Substitutions in a minibinder against a Corynebacterium DUF3349 domain-containing protein

Target sequence: MNKDFFSWVEEYLADGDWPSLYDVYRFFGYDPFAPTREEIAASINAIFATGKLKIMLVNPVIKKVFTPGEADVEEVIEEVASQDPDFSMMAYFIDVIKD

Starting binder, 80 residues: MSKEDREALIVFDYLKRAAIRMVKDAKTEETAESIIATAEELKSDIANYSLLSPEVSKFLSEEADKTVALLENMMKDKFN

Modelled complex:
């Protein structure tokens, strides 16, 4: 059964956990330990394209929050791509934007 | 309990869960060691966050030590 990305995120969150970029890379079939810049960009664009998900940098607690329409997507991509993959796949989490 | 205390407890738990699944998926002991080192650094940063109450900081420091030990045992079991 194929599951679209947003539905997968909702199911993940319903289990009481936040997906990290590690989990997003795996969802798209990328190697999370060595994603290419193109794969990083595709993942971040997919998150923001939902219009319903935010990305949270967690270091030491929630340090930065990137929301669609407000965040500069290219700056987020560059920030993630410039970092050690072990750090970036672990420290960036995804949650639903709630109002 | 403060907002910072509550947030740190949640974030710590999510990082622990993420590190566990990453060590499970690691293809080499070297990769698992790198994941554990990164997780230890992140957990230490959380536990030492200056806005935490002393009680939560101490609890998370103790939990970080237990988590690193857990991850190291998982790595050894997987690659031995």
């Amino acid at each position: 059964m194929n599951k679209d990305f947003f539905s997968w995120v909702e199911e993940y969150l319903a289990d009481g956990d936040w997906p990290s970029l590690y989990d997003v890379y795996r969802f798209f079939g990328y190697d999370p330990f060595a994603p290419t810049r193109e794969e990083i960009a595709a993942s971040i664009n997919a998150i923001f394209a939902t219009g319903k998900l935010k990305i949270m940098l967690v270091n030491p607690v929630i340090k930065k929050v990137f929301t669609p329409g407000e965040a500069d997507v290219e700056e987020v991509i560059e920030e993630v791509a410039s970092q050690d993959p072990d750090f970036s796949m672990m420290a960036y989490f995804i949650d639903v934007i709630k109002d | 309990m403060s907002k910072e205390d509550r947030e740190a407890l949640i974030v710590f738990d999510y990082l622990k869960r993420a590190a566990i699944r990453m060590v499970k998926d690691a293809k080499t002991e070297e990769t698992a060691e790198s994941i554990i080192a990164t997780a230890e650094e992140l957990k230490s940063d959380i536990a030492n966050y200056s806005l935490l109450s002393p009680e939560v900081s101490k609890f998370l420091s103790e939990e970080a030590d237990k988590t690193v030990a857990l991850l190291e045992n998982m790595m050894k079991d997987k690659f031995n």

The site on this DUF3349 domain-containing protein combined a hydrophobic surface (W18, V58, P60, V61, I62, F87, M89, M90 and F93) with a more polar patch (Y12, D17, Y22 and D23). The target's F33 and D86 were also within reach. The starting binder ran its first helix from the target's V61 and I62, past W18 and F93, to Y22, while its second helix faced F33, D86, F87, M90 and P60.

All structures and binding outcomes here were computed, not measured. Each candidate carried two binder substitutions and was compared with the parent, the best design up to that point.

Candidate 1 introduced I35M and D45E in the second helix, and predicted affinity fell. I35 had rested on the target's F33, and the longer methionine also reached D86 and M89. E45, like the aspartate, only grazed the target's N59 and P60. Elsewhere, binder R17 lost its salt bridge to target D17 and binder T38 left F87, which may have outweighed the added packing.

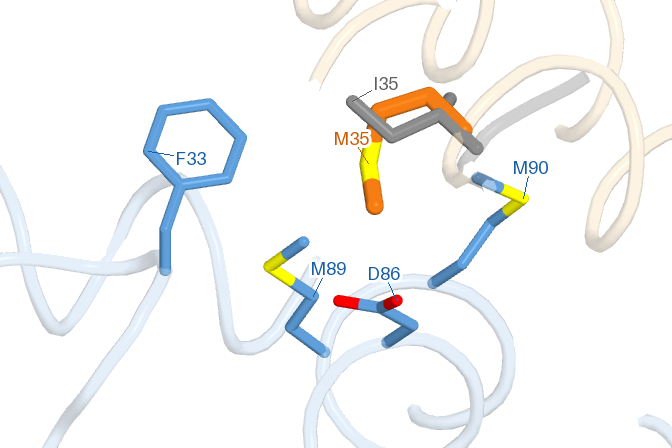
I35M beside target F33, D86, M89 and M90, with the old side chain gray, the new one orange and the target's residues blue. Here and below, any dashes link polar atoms that lie close in one sampled model; the description keeps to bonds found in a majority of the models.

Candidate 2, with E7L and L42M, was a far poorer predicted binder. In the first helix, E7 had lain against the target's V61 and I62; in the second, L42 had packed on N59, F87 and M90. The candidate could not be placed reliably on the target, so neither substitution could be singled out.

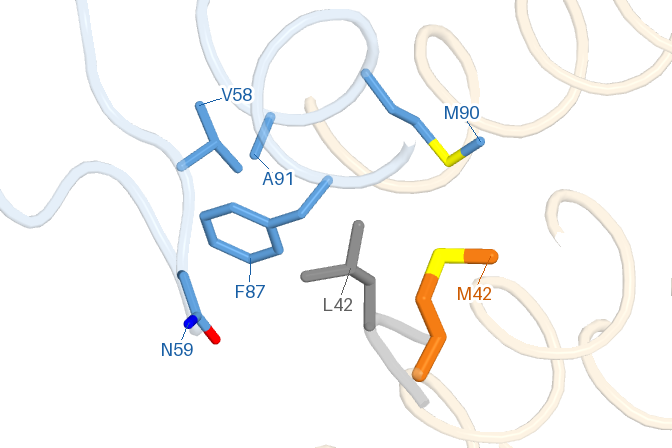
L42M overlaid on the parent's pose, near target N59, F87 and M90.

Candidate 3 combined Y14F in the first helix with Y49M in a loop and was predicted to bind more weakly. F14 kept the tyrosine's contacts with target D17, W18 and F93, and M49 stayed on P60 and V61. Binder E7 gained a hydrogen bond to the I62 backbone, but the salt bridge from binder R17 to target D17 disappeared, a possible source of the decline.

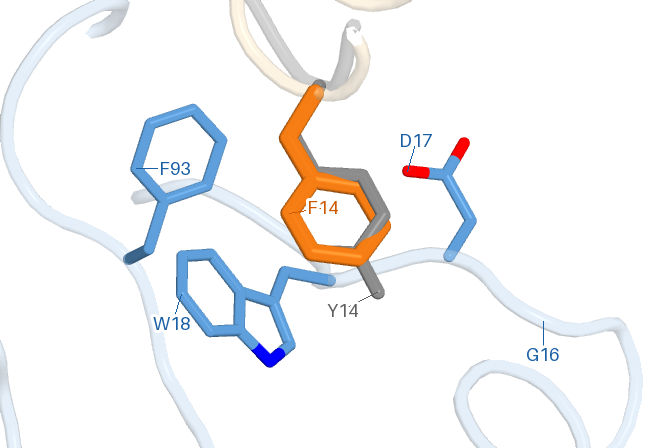
Y14F with target D17, W18 and F93.

With E7W and S34H, candidate 4 fell in predicted affinity. The tryptophan kept the target's I62 but exchanged V61 for W18. In the second helix, S34 had hydrogen-bonded to target D86, which histidine hardly reached. A short hydroxyl side chain may suit that carboxylate better than a ring.

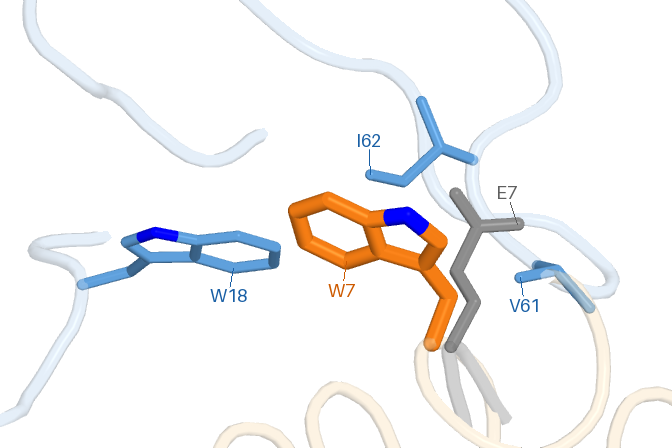
E7W among target W18, V61 and I62.

Candidate 5 carried Y14A and I46L, and predicted affinity rose. Alanine gave up the tyrosine's contact with target D17 but still packed on W18 and F93, suggesting that a methyl group was enough against those rings. In the second helix, I46 had packed on target P60, whereas leucine only brushed P60 and V61. Binder L15 also lost M90. These thinner contacts did not explain the gain, but both substitutions were carried forward in the new parent.

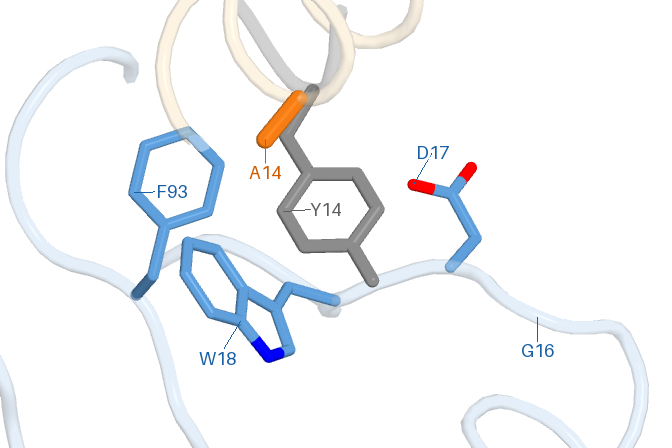
Y14A facing target D17, W18 and F93.

T38H and A39L, neighbors in the second helix, made candidate 6 a much poorer predicted binder. Both original residues had packed on the target's M90, and neither replacement did. H38 kept D86 and F87 and hydrogen-bonded to the F87 backbone, while L39 found no lasting partner. Binder L42 moved from F87 and M90 to P60, and I35 left F33. The added bulk probably unseated this helix.

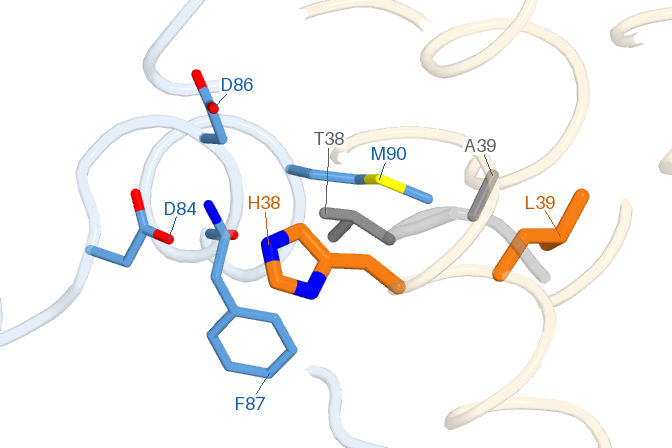
T38H and A39L near target D86, F87 and M90.

Candidate 7, bearing E7Q and T38R, was predicted to bind more weakly. Q7 retained the target's I62 but not V61. R38 still packed on F87 and M90, but left D86 and hydrogen-bonded to N59. New contacts arose around target V58 and P60, while the binder's A14, A39 and L42 lost F93, M90 and F87, respectively. As with histidine, a larger residue at 38 seemed to disturb its neighbors.

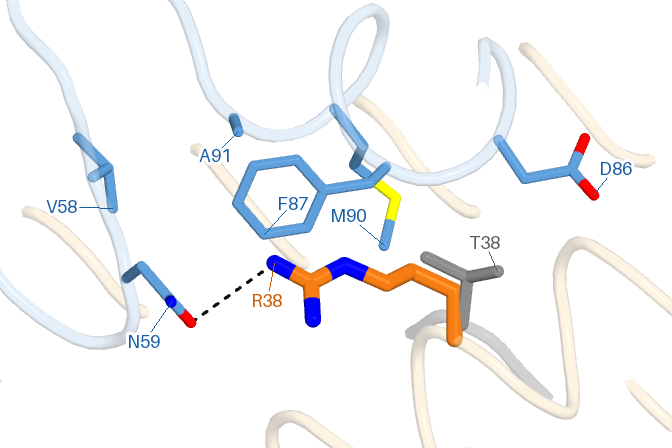
T38R with target N59, D86, F87 and M90.

Predicted affinity dropped sharply in candidate 8, which paired E7L with V11L. These first-helix positions had covered the target's V61 and I62 (from E7) and V58 (from V11). No trustworthy complex emerged, although leucine would seem chemically suited to that hydrophobic patch. E7L had now appeared in two such candidates, though never alone.

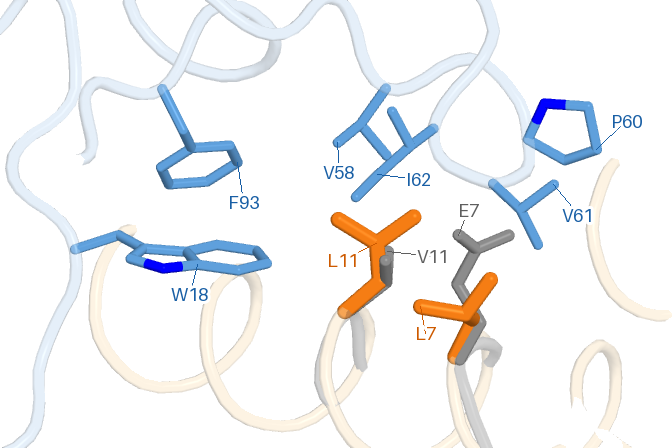
V11L and E7L overlaid on the parent's pose, near target V58, V61 and I62.

Candidate 9 brought in V11F and D45L and was predicted to bind far more weakly. Phenylalanine kept the valine's contact with target V58 and added W18 and M56. L45 skimmed only N59, where aspartate had also skimmed P60. Binder L15 and L42 gained M90 and A91, respectively. The wider packing did not account for the outcome, though position 11 may have little room beyond a valine.

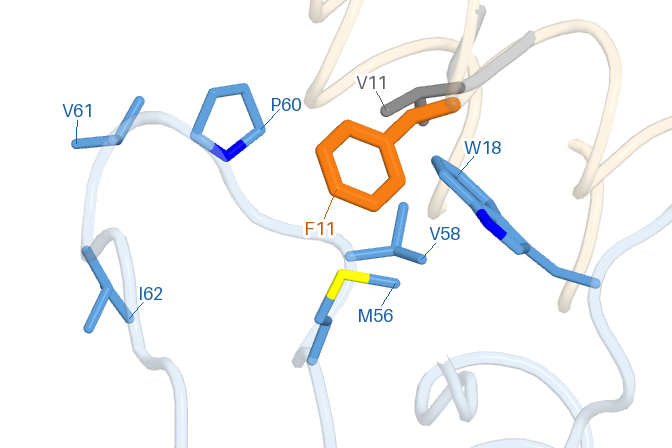
V11F against target W18, M56 and V58.

In candidate 10, A18Y and R21N in the first helix brought a steep fall in predicted affinity. A18 had lightly touched the target's F93. R21 had hydrogen-bonded to Y12 and formed salt bridges with D17 and D23. The candidate's placement was uncertain, but a short, neutral asparagine could not reproduce those salt bridges, and tyrosine may have crowded the space.

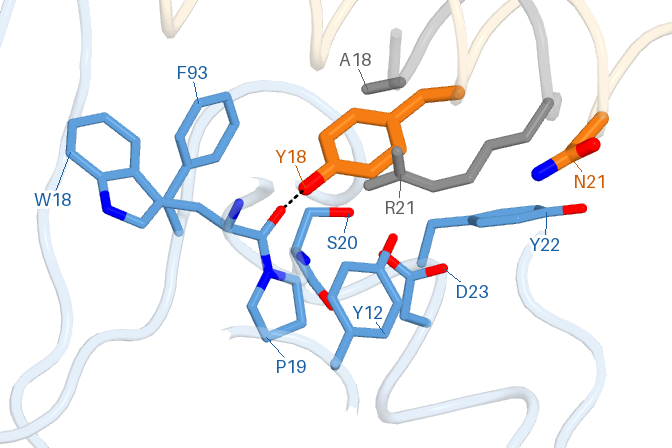
R21N and A18Y with target Y12, Y22, D23 and F93.

Candidate 11 had V11Q and I35Q and was a far poorer predicted binder. The valine had packed on target V58 and the isoleucine on F33. No dependable binding arrangement was found. Polar amides plausibly made poor partners for those hydrophobic side chains.

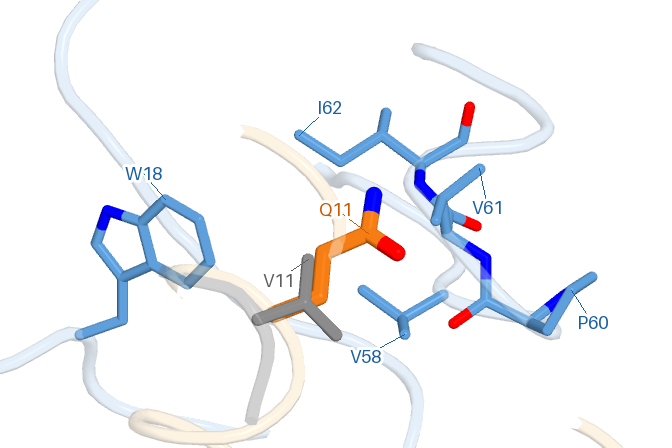
V11Q overlaid on the parent's pose, near target W18, V58 and V61.

For candidate 12, with L15F and R21K in the first helix, predicted affinity fell a long way. F15 added target V58 to the leucine's contact with F93. Lysine preserved the hydrogen bond to Y12 and the salt bridge to D23, but lost D17. Arginine's broad guanidinium group can span several partners more readily than lysine's single amine, which may have mattered here.

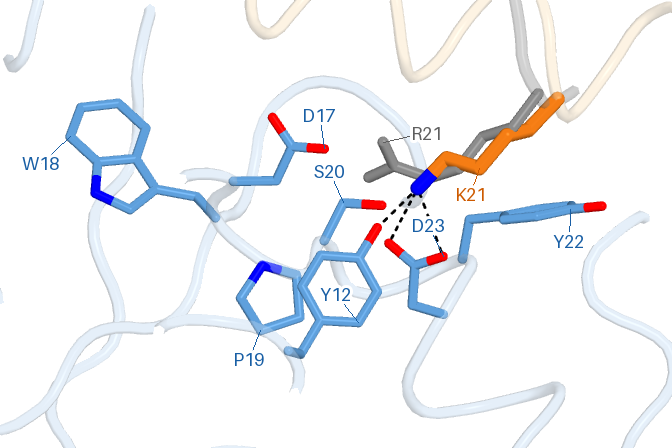
R21K with target Y12, D17 and D23.

Candidate 13 placed F12G in the first helix and E33K in the second, and was predicted to bind more tightly. Neither binder position had a persistent target contact before or after, so the contacts offered no explanation. An effect on helix packing or overall charge was conceivable. This candidate became the parent.

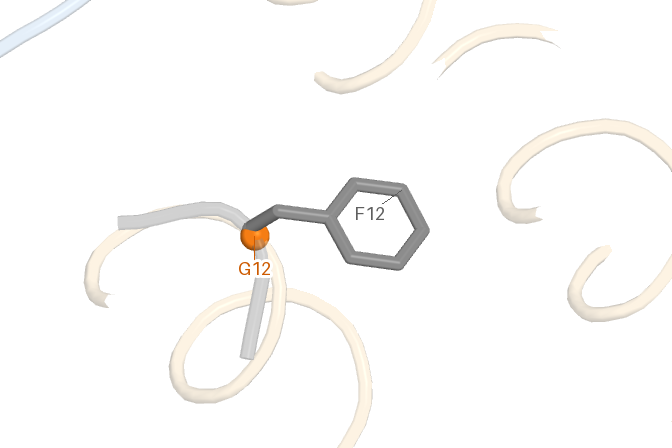
F12G, with no target residue close enough to be drawn.

Candidate 14 joined A26L, in a binder loop, to I35M, and predicted affinity was much lower. Leucine packed on the target's F33, which alanine had only grazed. M35, however, left F33 for M89 and M90, and binder T38 lost M90. Both candidates with methionine at 35 had cost T38 a contact, hinting that the longer side chain interfered with it.

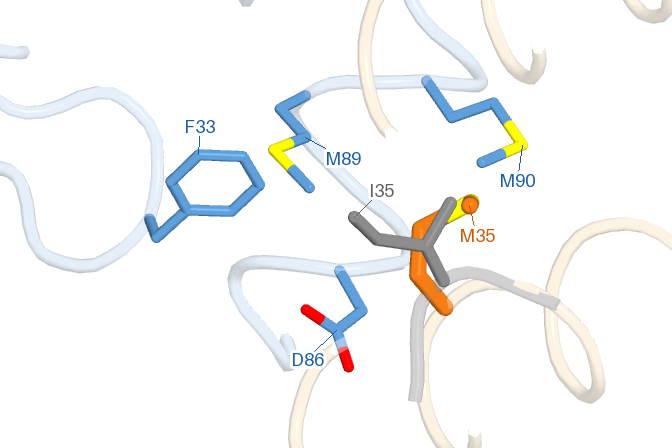
I35M with target F33, M89 and M90.

A39L and L42I made candidate 15 a poorer predicted binder. L39 packed on target M90 as alanine had, and I42 kept the leucine's partners, F87 and M90. With the partners unchanged, the cause was unclear. Extra bulk at 39 or branching near the backbone at 42 may have worsened the fit.

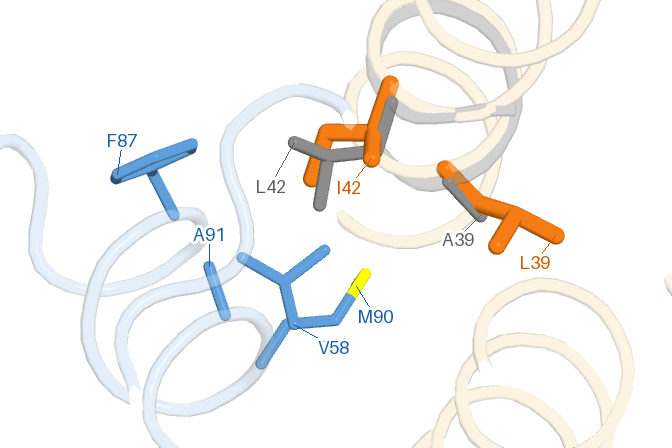
L42I and A39L against target F87 and M90.

Candidate 16, carrying A18Y and A39Y, was predicted to bind much more weakly. In the parent, A18 had packed only on the target's F93. Tyrosine also packed on S20, Y22 and D23, and hydrogen-bonded to Y12, D23 and the backbone of W18 and S20. Yet binder A14 lost W18, L15 lost F93, R17 lost its hydrogen bond to the G16 backbone, and binder D13 came near the like-charged target D17. Y39 scarcely met M90, on which alanine had packed. The large rings apparently displaced existing contacts.

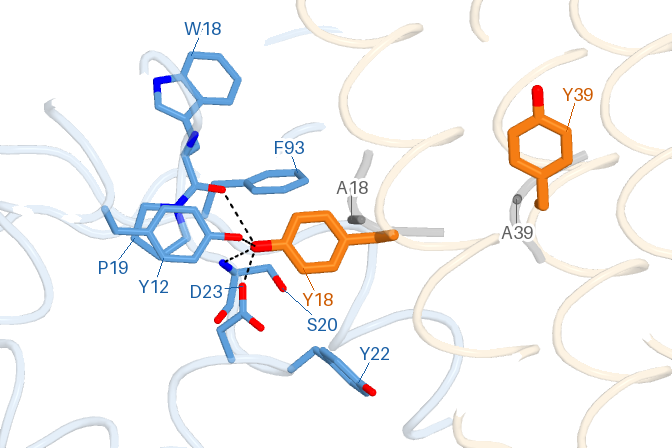
A18Y and A39Y, shown with target Y12, W18, S20, Y22, D23 and F93.

With L15F and S34Y, candidate 17 showed a large drop in predicted affinity. F15 again reached target V58 as well as F93. Y34, like the earlier histidine, lost the serine's hydrogen bond to D86 and made only glancing contact. That loss or crowding at 15 could have been responsible.

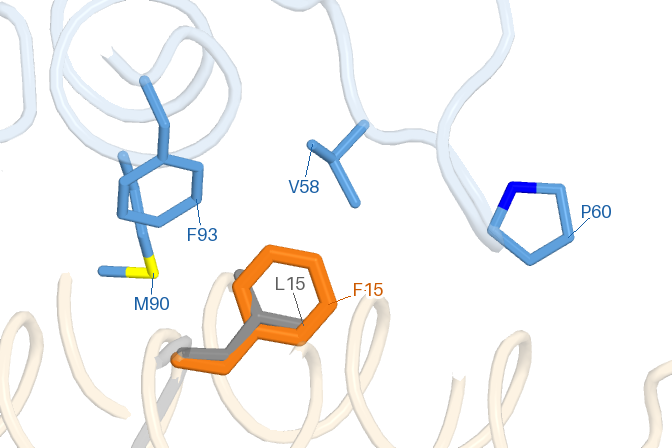
L15F with target V58, M90 and F93.

Candidate 18 introduced D25G in the first helix and F59Y in the third, and was a better predicted binder. D25 had hydrogen-bonded to target Y22, packed on Y22 and F33, and formed a salt bridge with R26. Glycine only brushed the two rings, and binder position 59 made no steady contact as either residue. The contacts left the gain unexplained, although burying an aspartate against aromatic rings can be costly. Both substitutions passed into the parent.

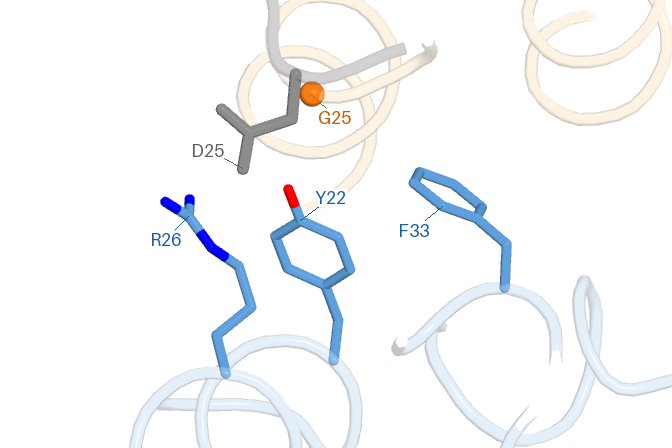
D25G near target Y22, R26 and F33.

Candidate 19 carried L15S and A18E, and predicted affinity fell steeply. Both original residues had packed on the target's F93, and the candidate had no convincing position on the target. Serine would remove hydrophobic cover from that ring, while glutamate would put a negative charge near target D17 and D23.

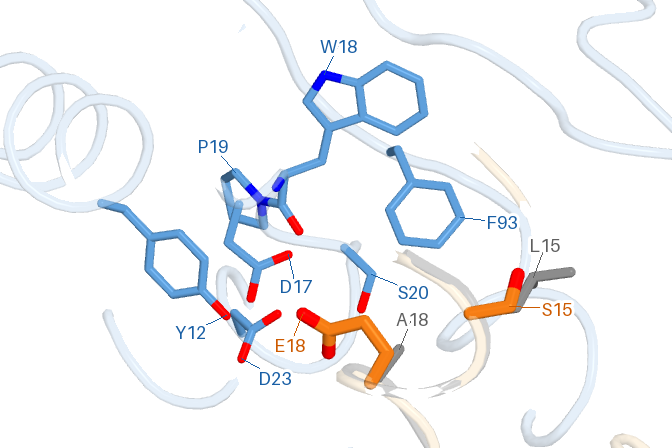
A18E and L15S overlaid on the parent's pose, near target D17, D23 and F93.

The best design overall was candidate 18, which carried F12G, Y14A, D25G, E33K, I46L and F59Y. It was predicted to bind far more tightly than the starting design, with a confidently modelled interface.

Final sequence: MSKEDREALIVGDALKRAAIRMVKGAKTEETAKSIIATAEELKSDLANYSLLSPEVSKYLSEEADKTVALLENMMKDKFN

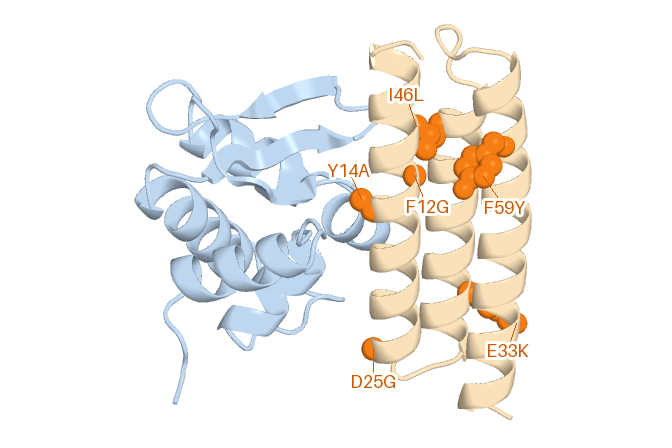
The final complex, with the target pale blue, the binder pale orange and the side chains that differ from the start as orange spheres.

Because substitutions came in pairs, the preferences at single positions remained inferences. On the binder's first helix, the predictions favored compact hydrophobic residues: I10, V11, A14, L15 and A18 over the target's W18, V58 and F93, with M22 on Y22, M89 and M90. They favored arginine at 21, linking target Y12, D17 and D23, supported by R17 on D17. At the edges, binder E7 and Y49 covered the target's P60 to I62 loop, and glycine at 25 was compatible with tighter predicted binding.

On the second helix, the predictions favored T31 and I35 on target F33, a small hydrogen-bond donor at 34 for D86, small residues at 38 and 39 against M90, and leucine at 42 on F87 and M90. They disfavored candidates with larger side chains at 11, 15, 18, 34, 38 or 39, polar replacements on the hydrophobic face, or a replacement for R21. Extra contacts from bulkier residues repeatedly accompanied weaker predicted binding, so the predictions favored a close fit from modest side chains, with the salt bridges to the target's acidic patch intact.